User: The target is a Rieske domain-containing protein from Actinomycetes: MTTAARAAGRTRHEVCPVGELPPGHMRLFTTGRRRILVAAFPGGEYRAMSDYCPHHGASLSQGQLERMWQAGPDGRHMPDPDRWVVVCPFHNYEIDARTGCPVVKLGRSRAATYDVAVEAGTVVLYI

The starting minibinder is: QPVISPYEKELMEIVREYMKSGNKKELRRQLKRLRKKLGDLSTEDFALIRQLIRNVLSEFGIIKGTKEVNRITFDFVRKDQ

Here is the predicted structure of the unmutated complex.
């Protein structure tokens, strides 16, 4: 076990080298029975959340990672603060890629999020 | 509540007719007509509009049609008359 895992009570998992997950892409990581989506954003940022869509448990990693559209003067894409969504493959719901929250509110449901970091050129997940 | 919600079926039908016909001119005309019925759109409206368009494209077997979804969404949400 790593020192970080002991301090946090979590286990460190190596997902992939940074170069295998370029910005605007996501991939599935599995360990035991857990399915975790890991997404990459411009500027070397990574986020991780449950692969289970809060609507019907569809695999979010089988969907698409896209820029969020926000209100603007002409209805164009607003890159501020460079927000992204995961598009669920079953009913095309948009889930905020950083928070796990559906953009169009669906009760209290959200995808759980997990800590992810880059360590020595490797994307790592703490769960 | 999203401003588009009362018009979800109308939007989807406009896009379905386009998918059947390929008539981009008619698509734009109908989108402009519907857009005039709406006020300012929120972030939630944009997500719902994109969802509805994706659902229609999926009915016609188009999966991961991001460029098409965004083009139709852009043409719809513009206030340009």
């Amino acid at each position: 076990m790593t020192t970080a895992a002991r301090a946090a009570g979590r286990t460190r998992h190596e997902v992939c080298p940074v170069g295998e997950l370029p910005p605007g892409h996501m991939r599935l990581f599995t360990t035991g029975r857990r399915r975790i989506l890991v997404a990459a954003f411009p500027g070397g940022e990574y986020r991780a959340m449950s692969d289970y869509c809060p609507h019907h448990g569809a695999s979010l990693s089988q969907g698409q990672l896209e820029r969020m559209w926000q209100a603007g003067p002409d209805g164009r894409h607003m890159p501020d603060p460079d927000r992204w969504v995961v598009v669920c493959p079953f009913h095309n719901y948009e889930i905020d890629a950083r928070t796990g929250c559906p953009v169009v509110k669906l009760g209290r449901s959200r995808a759980a999020t997990y800590d992810v970091a880059v360590e020595a050129g490797t994307v790592v997940l703490y769960i | 509540q999203p401003v588009i919600s009362p018009y979800e079926k109308e939007l989807m039908e406009i896009v379905r007719e386009y998918m059947k016909s390929g008539n981009k001119k008619e698509l734009r005309r109908q989108l402009k007509r519907l857009r005039k019925k709406l006020g300012d759109l929120s972030t939630e409206d944009f997500a719902l509009i994109r969802q509805l368009i994706r659902n229609v494209l999926s009915e016609f077997g188009i999966i991961k049609g991001t460029k098409e979804v965004n083009r139709i969404t852009f043409d719809f949400v513009r206030k340009d008359q």

Where do they meet?

Reply: Every structure and outcome here is computed from a predicted interface, not measured. The site spans target strands carrying Glu66, Trp69, Asn92 and Glu94, plus nearby loops. The binder's third helix supplies most contacts, including salt bridges from Arg50 and Arg54, while its fourth helix lies against target Trp69. Each variant is compared with the parent sequence, the best design so far.

User: Binder Gln51 touches target Asn92 and Tyr93, Lys64 touches target Gln64, and Asn70 touches target Trp69. Imagine Gln51 to Tyr, Lys64 to Asp and Asn70 to Lys together. How does affinity compare?

Reply: Predicted affinity is lower. There is no reliable pose, and the bulkier ring cannot be separated from the two charge changes.

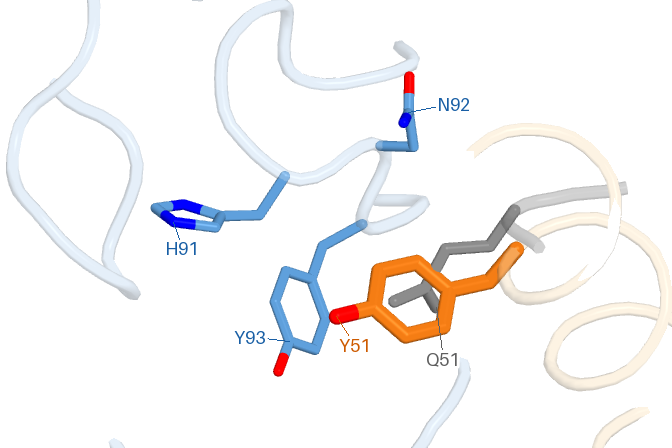
Gln51 to Tyr near target His91, Asn92 and Tyr93, with the old side chain gray, the new one orange and target residues blue. These views use one predicted model apiece and draw its polar contacts as dashes; the description keeps to bonds found in a majority of the models.

User: Binder Arg50 pairs with target Glu66 and Glu94, hydrogen-bonds to the Arg67 backbone and rests on Trp69. Does Arg50 to Tyr make the binder less sticky?

Reply: Yes, it is predicted to be far less sticky. Tyrosine's placement is uncertain, but a neutral ring cannot form salt bridges, which probably matters beside two glutamates.

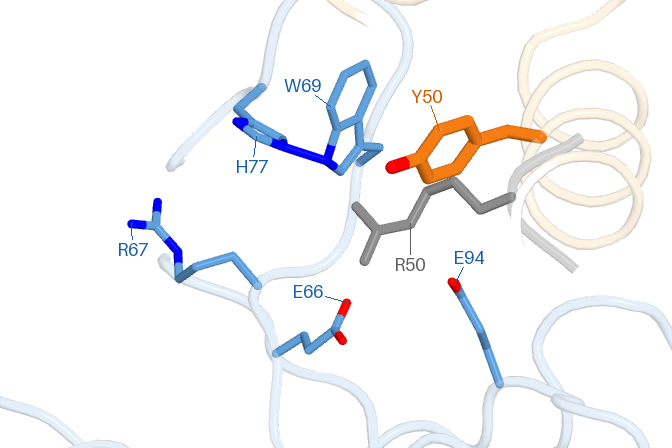
Arg50 to Tyr, overlaid on the parent pose near target Glu66, Trp69 and Glu94.

User: Binder Arg54 bridges the same target glutamates and touches Val87 and Asn92. Would Arg54 to Lys compromise the hold?

Reply: Yes, the modelled hold loosens, leaving no dependable geometry. Lysine keeps the charge, so arginine's reach and broad, hydrogen-bonding tip seem to matter too.

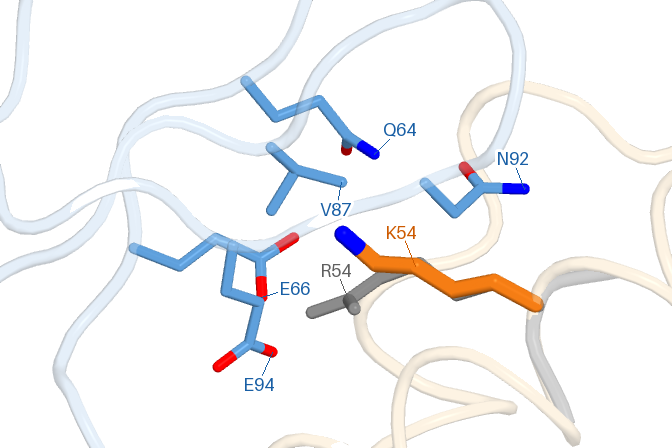
Arg54 to Lys, overlaid on the parent pose near target Glu66, Asn92 and Glu94.

User: Binder Phe46 lies against target Trp69, Gln70 and Ala71. Does Phe46 to Met weaken the interaction when joined by Gln51 to Ser, beside target Tyr93, and Asn70 to Ser, beside target Trp69?

Reply: Yes, the predicted interaction is much weaker. The new contacts are unresolved. Short serines may cover too little surface, but no single substitution can be blamed.

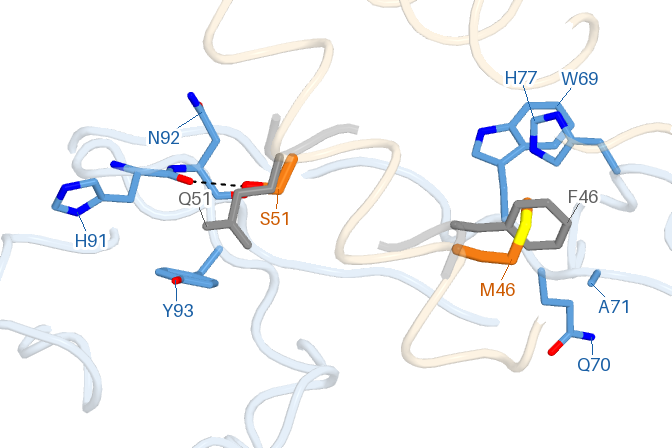
Phe46 to Met and Gln51 to Ser near target Trp69, Gln70, Asn92 and Tyr93.

User: Binder Ala47 sits against target Glu94 and Val103. Does Ala47 to Tyr, with Arg50 to Gln at the target glutamates and Asn70 to His at target Trp69, weaken or strengthen the association?

Reply: It greatly weakens the computed association. Without a trustworthy pose, crowding at position 47 and the lost charge at 50 both remain plausible causes.

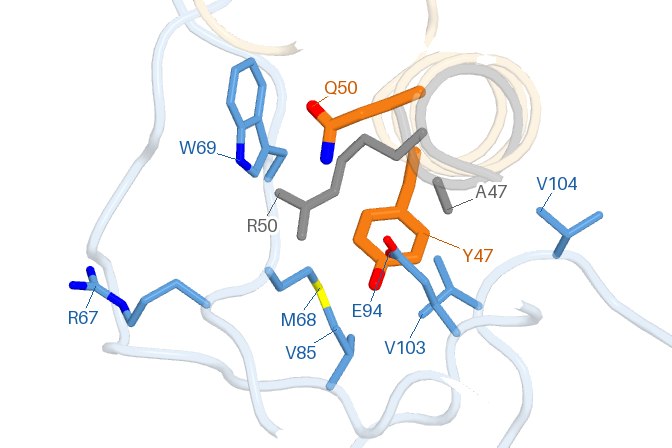
Arg50 to Gln and Ala47 to Tyr, overlaid on the parent pose near target Trp69, Glu94 and Val103.

User: Binder Glu44 touches target Val104 and hydrogen-bonds to the Lys105 backbone. Before I order Glu44 to Leu, does it hurt binding?

Reply: Yes, binding is expected to suffer badly. Where leucine settles is unclear, but its side chain cannot accept a hydrogen bond, which may release this target loop.

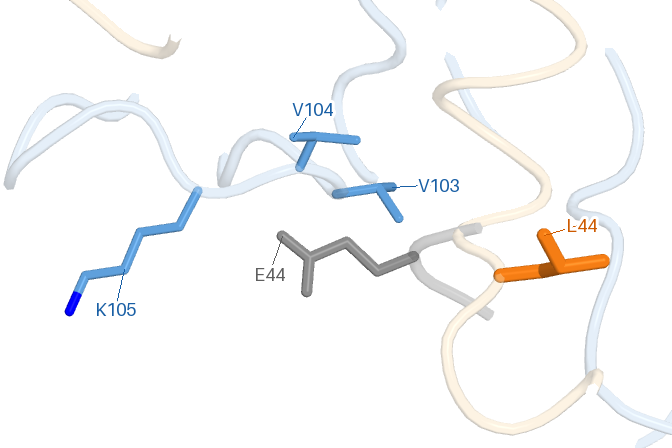
Glu44 to Leu, overlaid on the parent pose near target Val103, Val104 and Lys105.

User: Suppose the only substitution is Ala47 to Met, where the binder meets target Glu94 and Val103. How does affinity compare?

Reply: Predicted affinity is far lower, with no clear bound arrangement. Alanine probably lets the helix approach more closely than a long side chain allows.

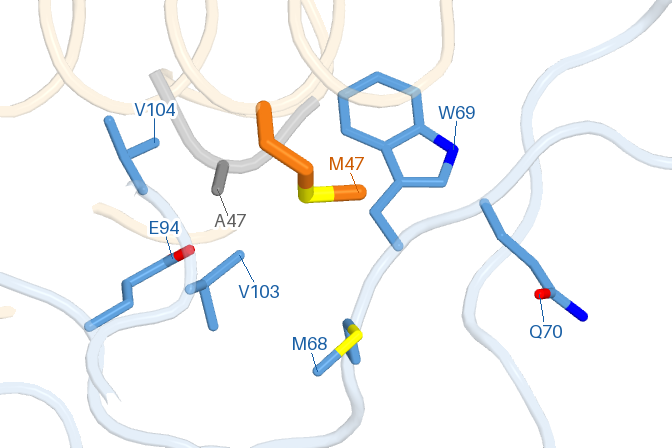
Ala47 to Met near target Met68, Glu94 and Val103.

User: Is the binder less sticky with Phe46 to Tyr, at the ring touching target Trp69, Gln70 and Ala71?

Reply: Yes, much less sticky in the prediction. Only a hydroxyl is added, so this spot may lack room or a partner for a polar tip, though the pose is too uncertain to tell.

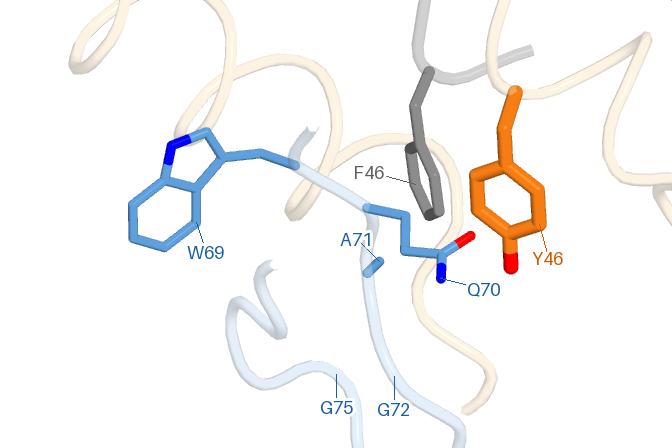
Phe46 to Tyr near target Trp69, Gln70 and Ala71.

User: Would Arg54 to Trp, replacing a bridge to target Glu66 and Glu94, compromise the hold?

Reply: Yes, the predicted hold is severely compromised. No new contacts can be assigned. Tryptophan gives up both arginine's shape and its charge, perhaps explaining why it fares worse than lysine.

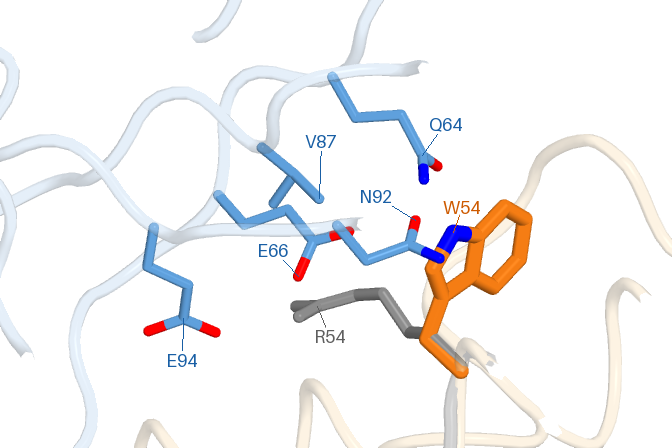
Arg54 to Trp, overlaid on the parent pose near target Glu66, Val87 and Glu94.

User: Does Arg50 to Leu, where the binder meets those glutamates and target Trp69, weaken the interaction?

Reply: Yes, the modelled interaction weakens sharply and the pose is unreliable. As with tyrosine, hydrophobic surface apparently cannot replace a positive charge at this acidic patch.

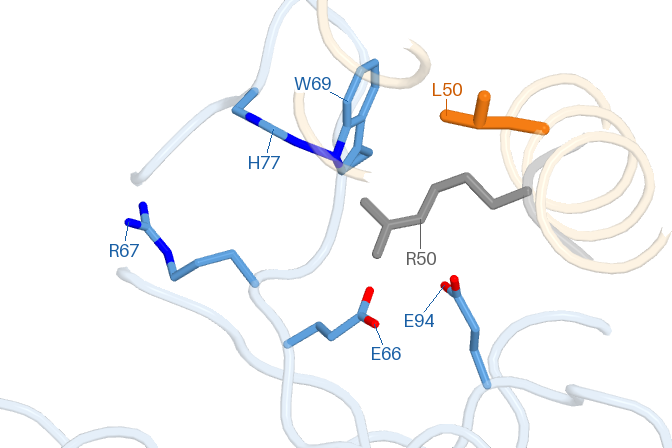
Arg50 to Leu, overlaid on the parent pose near target Glu66, Trp69 and Glu94.

User: Binder Thr43 rests on target Met68 and Gln70. Does Thr43 to Phe weaken or strengthen the association?

Reply: It weakens the predicted association. The ring may be too large for this end of the third helix, although its position is undetermined.

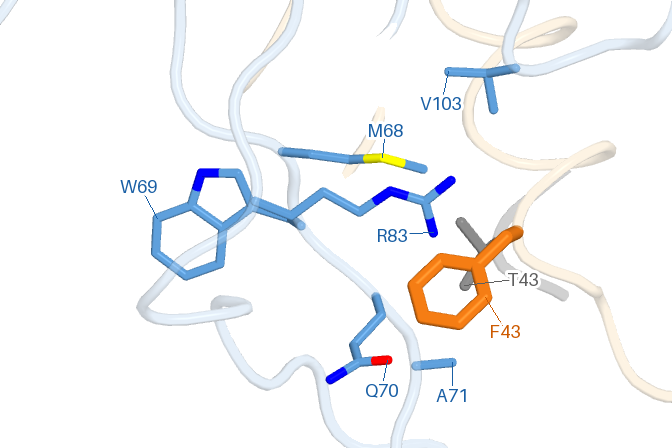
Thr43 to Phe near target Met68, Trp69 and Gln70.

User: Before Glu44 to Arg goes on the order sheet, does changing that contact with target Val104 and Lys105 hurt binding?

Reply: Yes, predicted binding suffers, though less than with leucine. The geometry is unresolved, but neither replacement can accept glutamate's hydrogen bond, a likely shared cause.

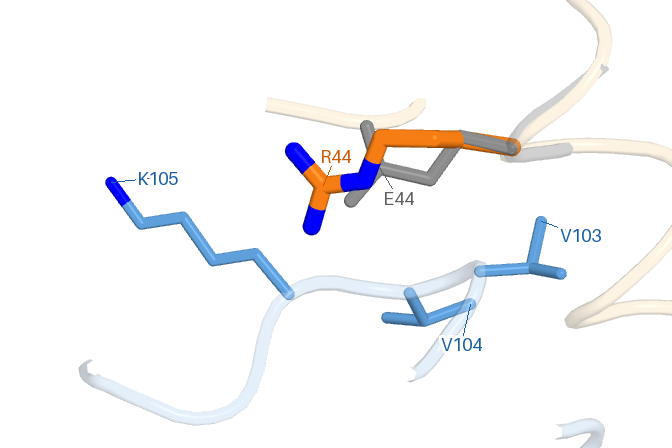
Glu44 to Arg, overlaid on the parent pose near target Val103, Val104 and Lys105.

User: Binder Leu48 only grazes target Val104, and Ser58 grazes target Asn92. Imagine Leu48 to Phe and Ser58 to Gly, plus Phe46 to Gln beside target Trp69. How does affinity compare?

Reply: Computed affinity is far lower, so the starting design remains the parent sequence. No credible pose emerges. Polarity at 46, bulk at 48 or a helix-loosening glycine could each contribute.

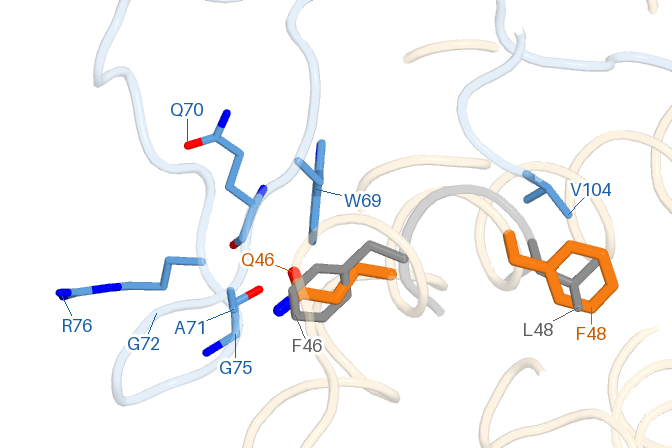
Phe46 to Gln and Leu48 to Phe, overlaid on the parent pose near target Trp69, Gln70 and Val104.

User: With Ser58 to Gln alone, where serine hardly reaches target Asn92, is the binder less sticky?

Reply: No, it is predicted to be stickier, and this variant becomes the parent sequence. Gln58 hydrogen-bonds to target Asn92, so its extra reach probably explains the gain. Binder Arg50 trades its salt bridge to target Glu66 for a hydrogen bond to the Trp69 backbone. Binder Phe46 and Ala47 lose contact with target Trp69 and Glu94, respectively.

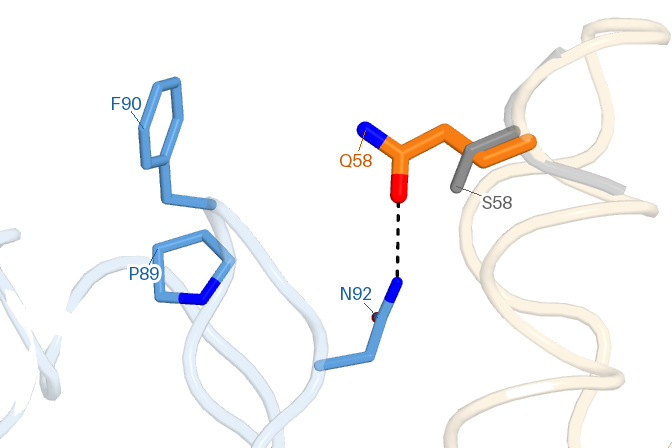
Ser58 to Gln near target Pro89, Phe90 and Asn92.

User: Ile63, in a binder loop, just brushes target Gln64. Would Ile63 to Lys compromise the hold?

Reply: Unlikely; the modelled hold tightens, and Lys63 joins Gln58 in the parent sequence. Lysine also scarcely meets target Gln64, while the shifts just described at binder positions 46, 47 and 50 reverse. Its own contacts do not explain the gain.

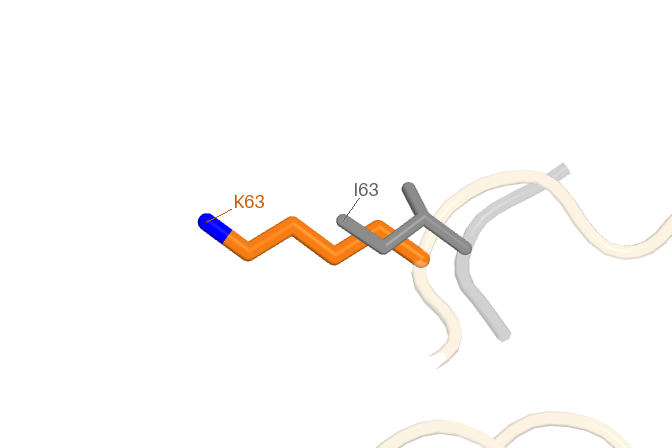
Ile63 to Lys, with no target residue close enough to be drawn.

User: Binder Glu44 still holds the target Lys105 backbone, Phe46 now also touches target His77, and Thr73 rests on target Trp69. Do Glu44 to Phe, Phe46 to His and Thr73 to Lys together weaken the interaction?

Reply: Yes, the predicted interaction is far weaker, so none is kept. The pose is uncertain. Losing glutamate's hydrogen bond would fit the earlier results at 44, but its share is not isolated here.

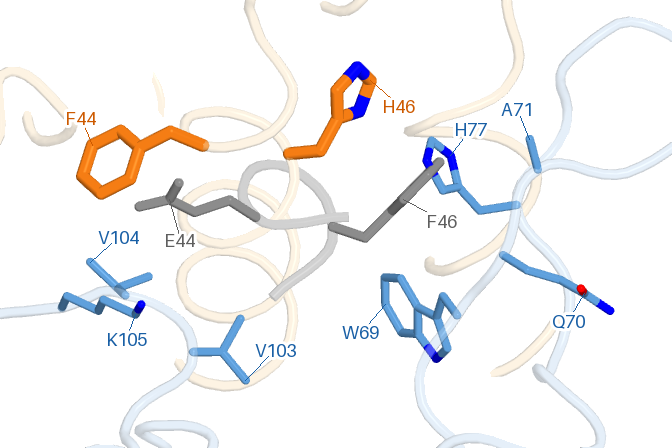
Phe46 to His and Glu44 to Phe near target Trp69, His77, Val104 and Lys105.

User: Binder Phe46 contacts target Trp69, Gln70, Ala71 and His77. Binder Gln51 touches target Asn92 and Tyr93 and now hydrogen-bonds to the His91 backbone, while binder Phe74 skims target Trp69 and His77. Do Phe46 to Leu, Gln51 to Met and Phe74 to Gln together weaken or strengthen the association?

Reply: They strengthen the predicted association, and all three are kept. Leu46 lies against target Gln70 and His77, Met51 covers target Asn92 and Tyr93 without the hydrogen bond, and Gln74 only grazes target His77. Binder Ala47 loses contact with target Glu94. Leucine and methionine may offer better-fitting nonpolar surfaces, but the credit belongs to the combination.

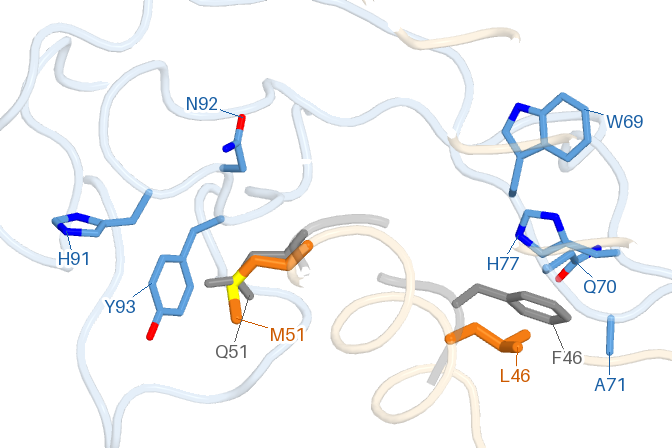
Phe46 to Leu and Gln51 to Met near target Gln70, His77, Asn92 and Tyr93.

User: Which design ranks best overall?

Reply: The one combining Ser58 to Gln, Ile63 to Lys, Phe46 to Leu, Gln51 to Met and Phe74 to Gln. Its predicted binding is far better than the starting design's, and its interface is modelled with confidence.

Its sequence is: QPVISPYEKELMEIVREYMKSGNKKELRRQLKRLRKKLGDLSTEDLALIRMLIRNVLQEFGIKKGTKEVNRITQDFVRKDQ

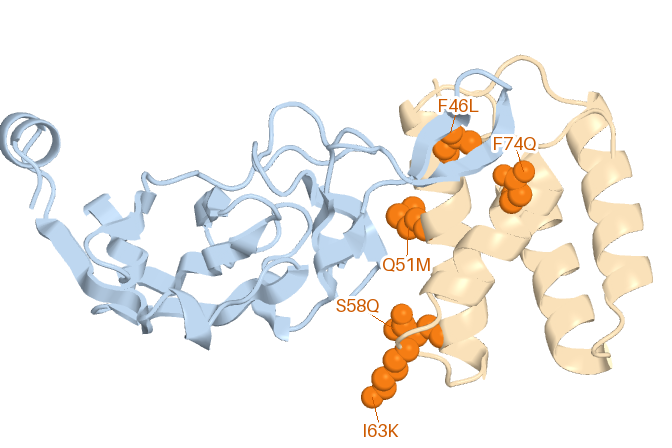
The final complex, with the target pale blue, the binder pale orange and side chains that differ from the start as orange spheres.

User: What does this target want from a binder?

Reply: The predictions favor arginines at binder positions 50 and 54, facing the acidic patch of target Glu66 and Glu94. They also favor glutamate at 44 for the target Lys105 backbone and a small alanine at 47 against target Val103. Binder Asn55 and Gln58 offer hydrogen-bonding amides to target Asn92, and lysine is preferred to isoleucine at 63. Nonpolar Leu46 and Met51 are favored as a set with Gln74. On the fourth helix, Thr66 and Asn70 meet target Glu66 and Trp69, though neither is varied alone.

The predictions argue against replacing either arginine, even with lysine at 54, removing the glutamate at 44, adding bulk at 43 or 47, or placing tyrosine, and possibly other polar side chains, at 46.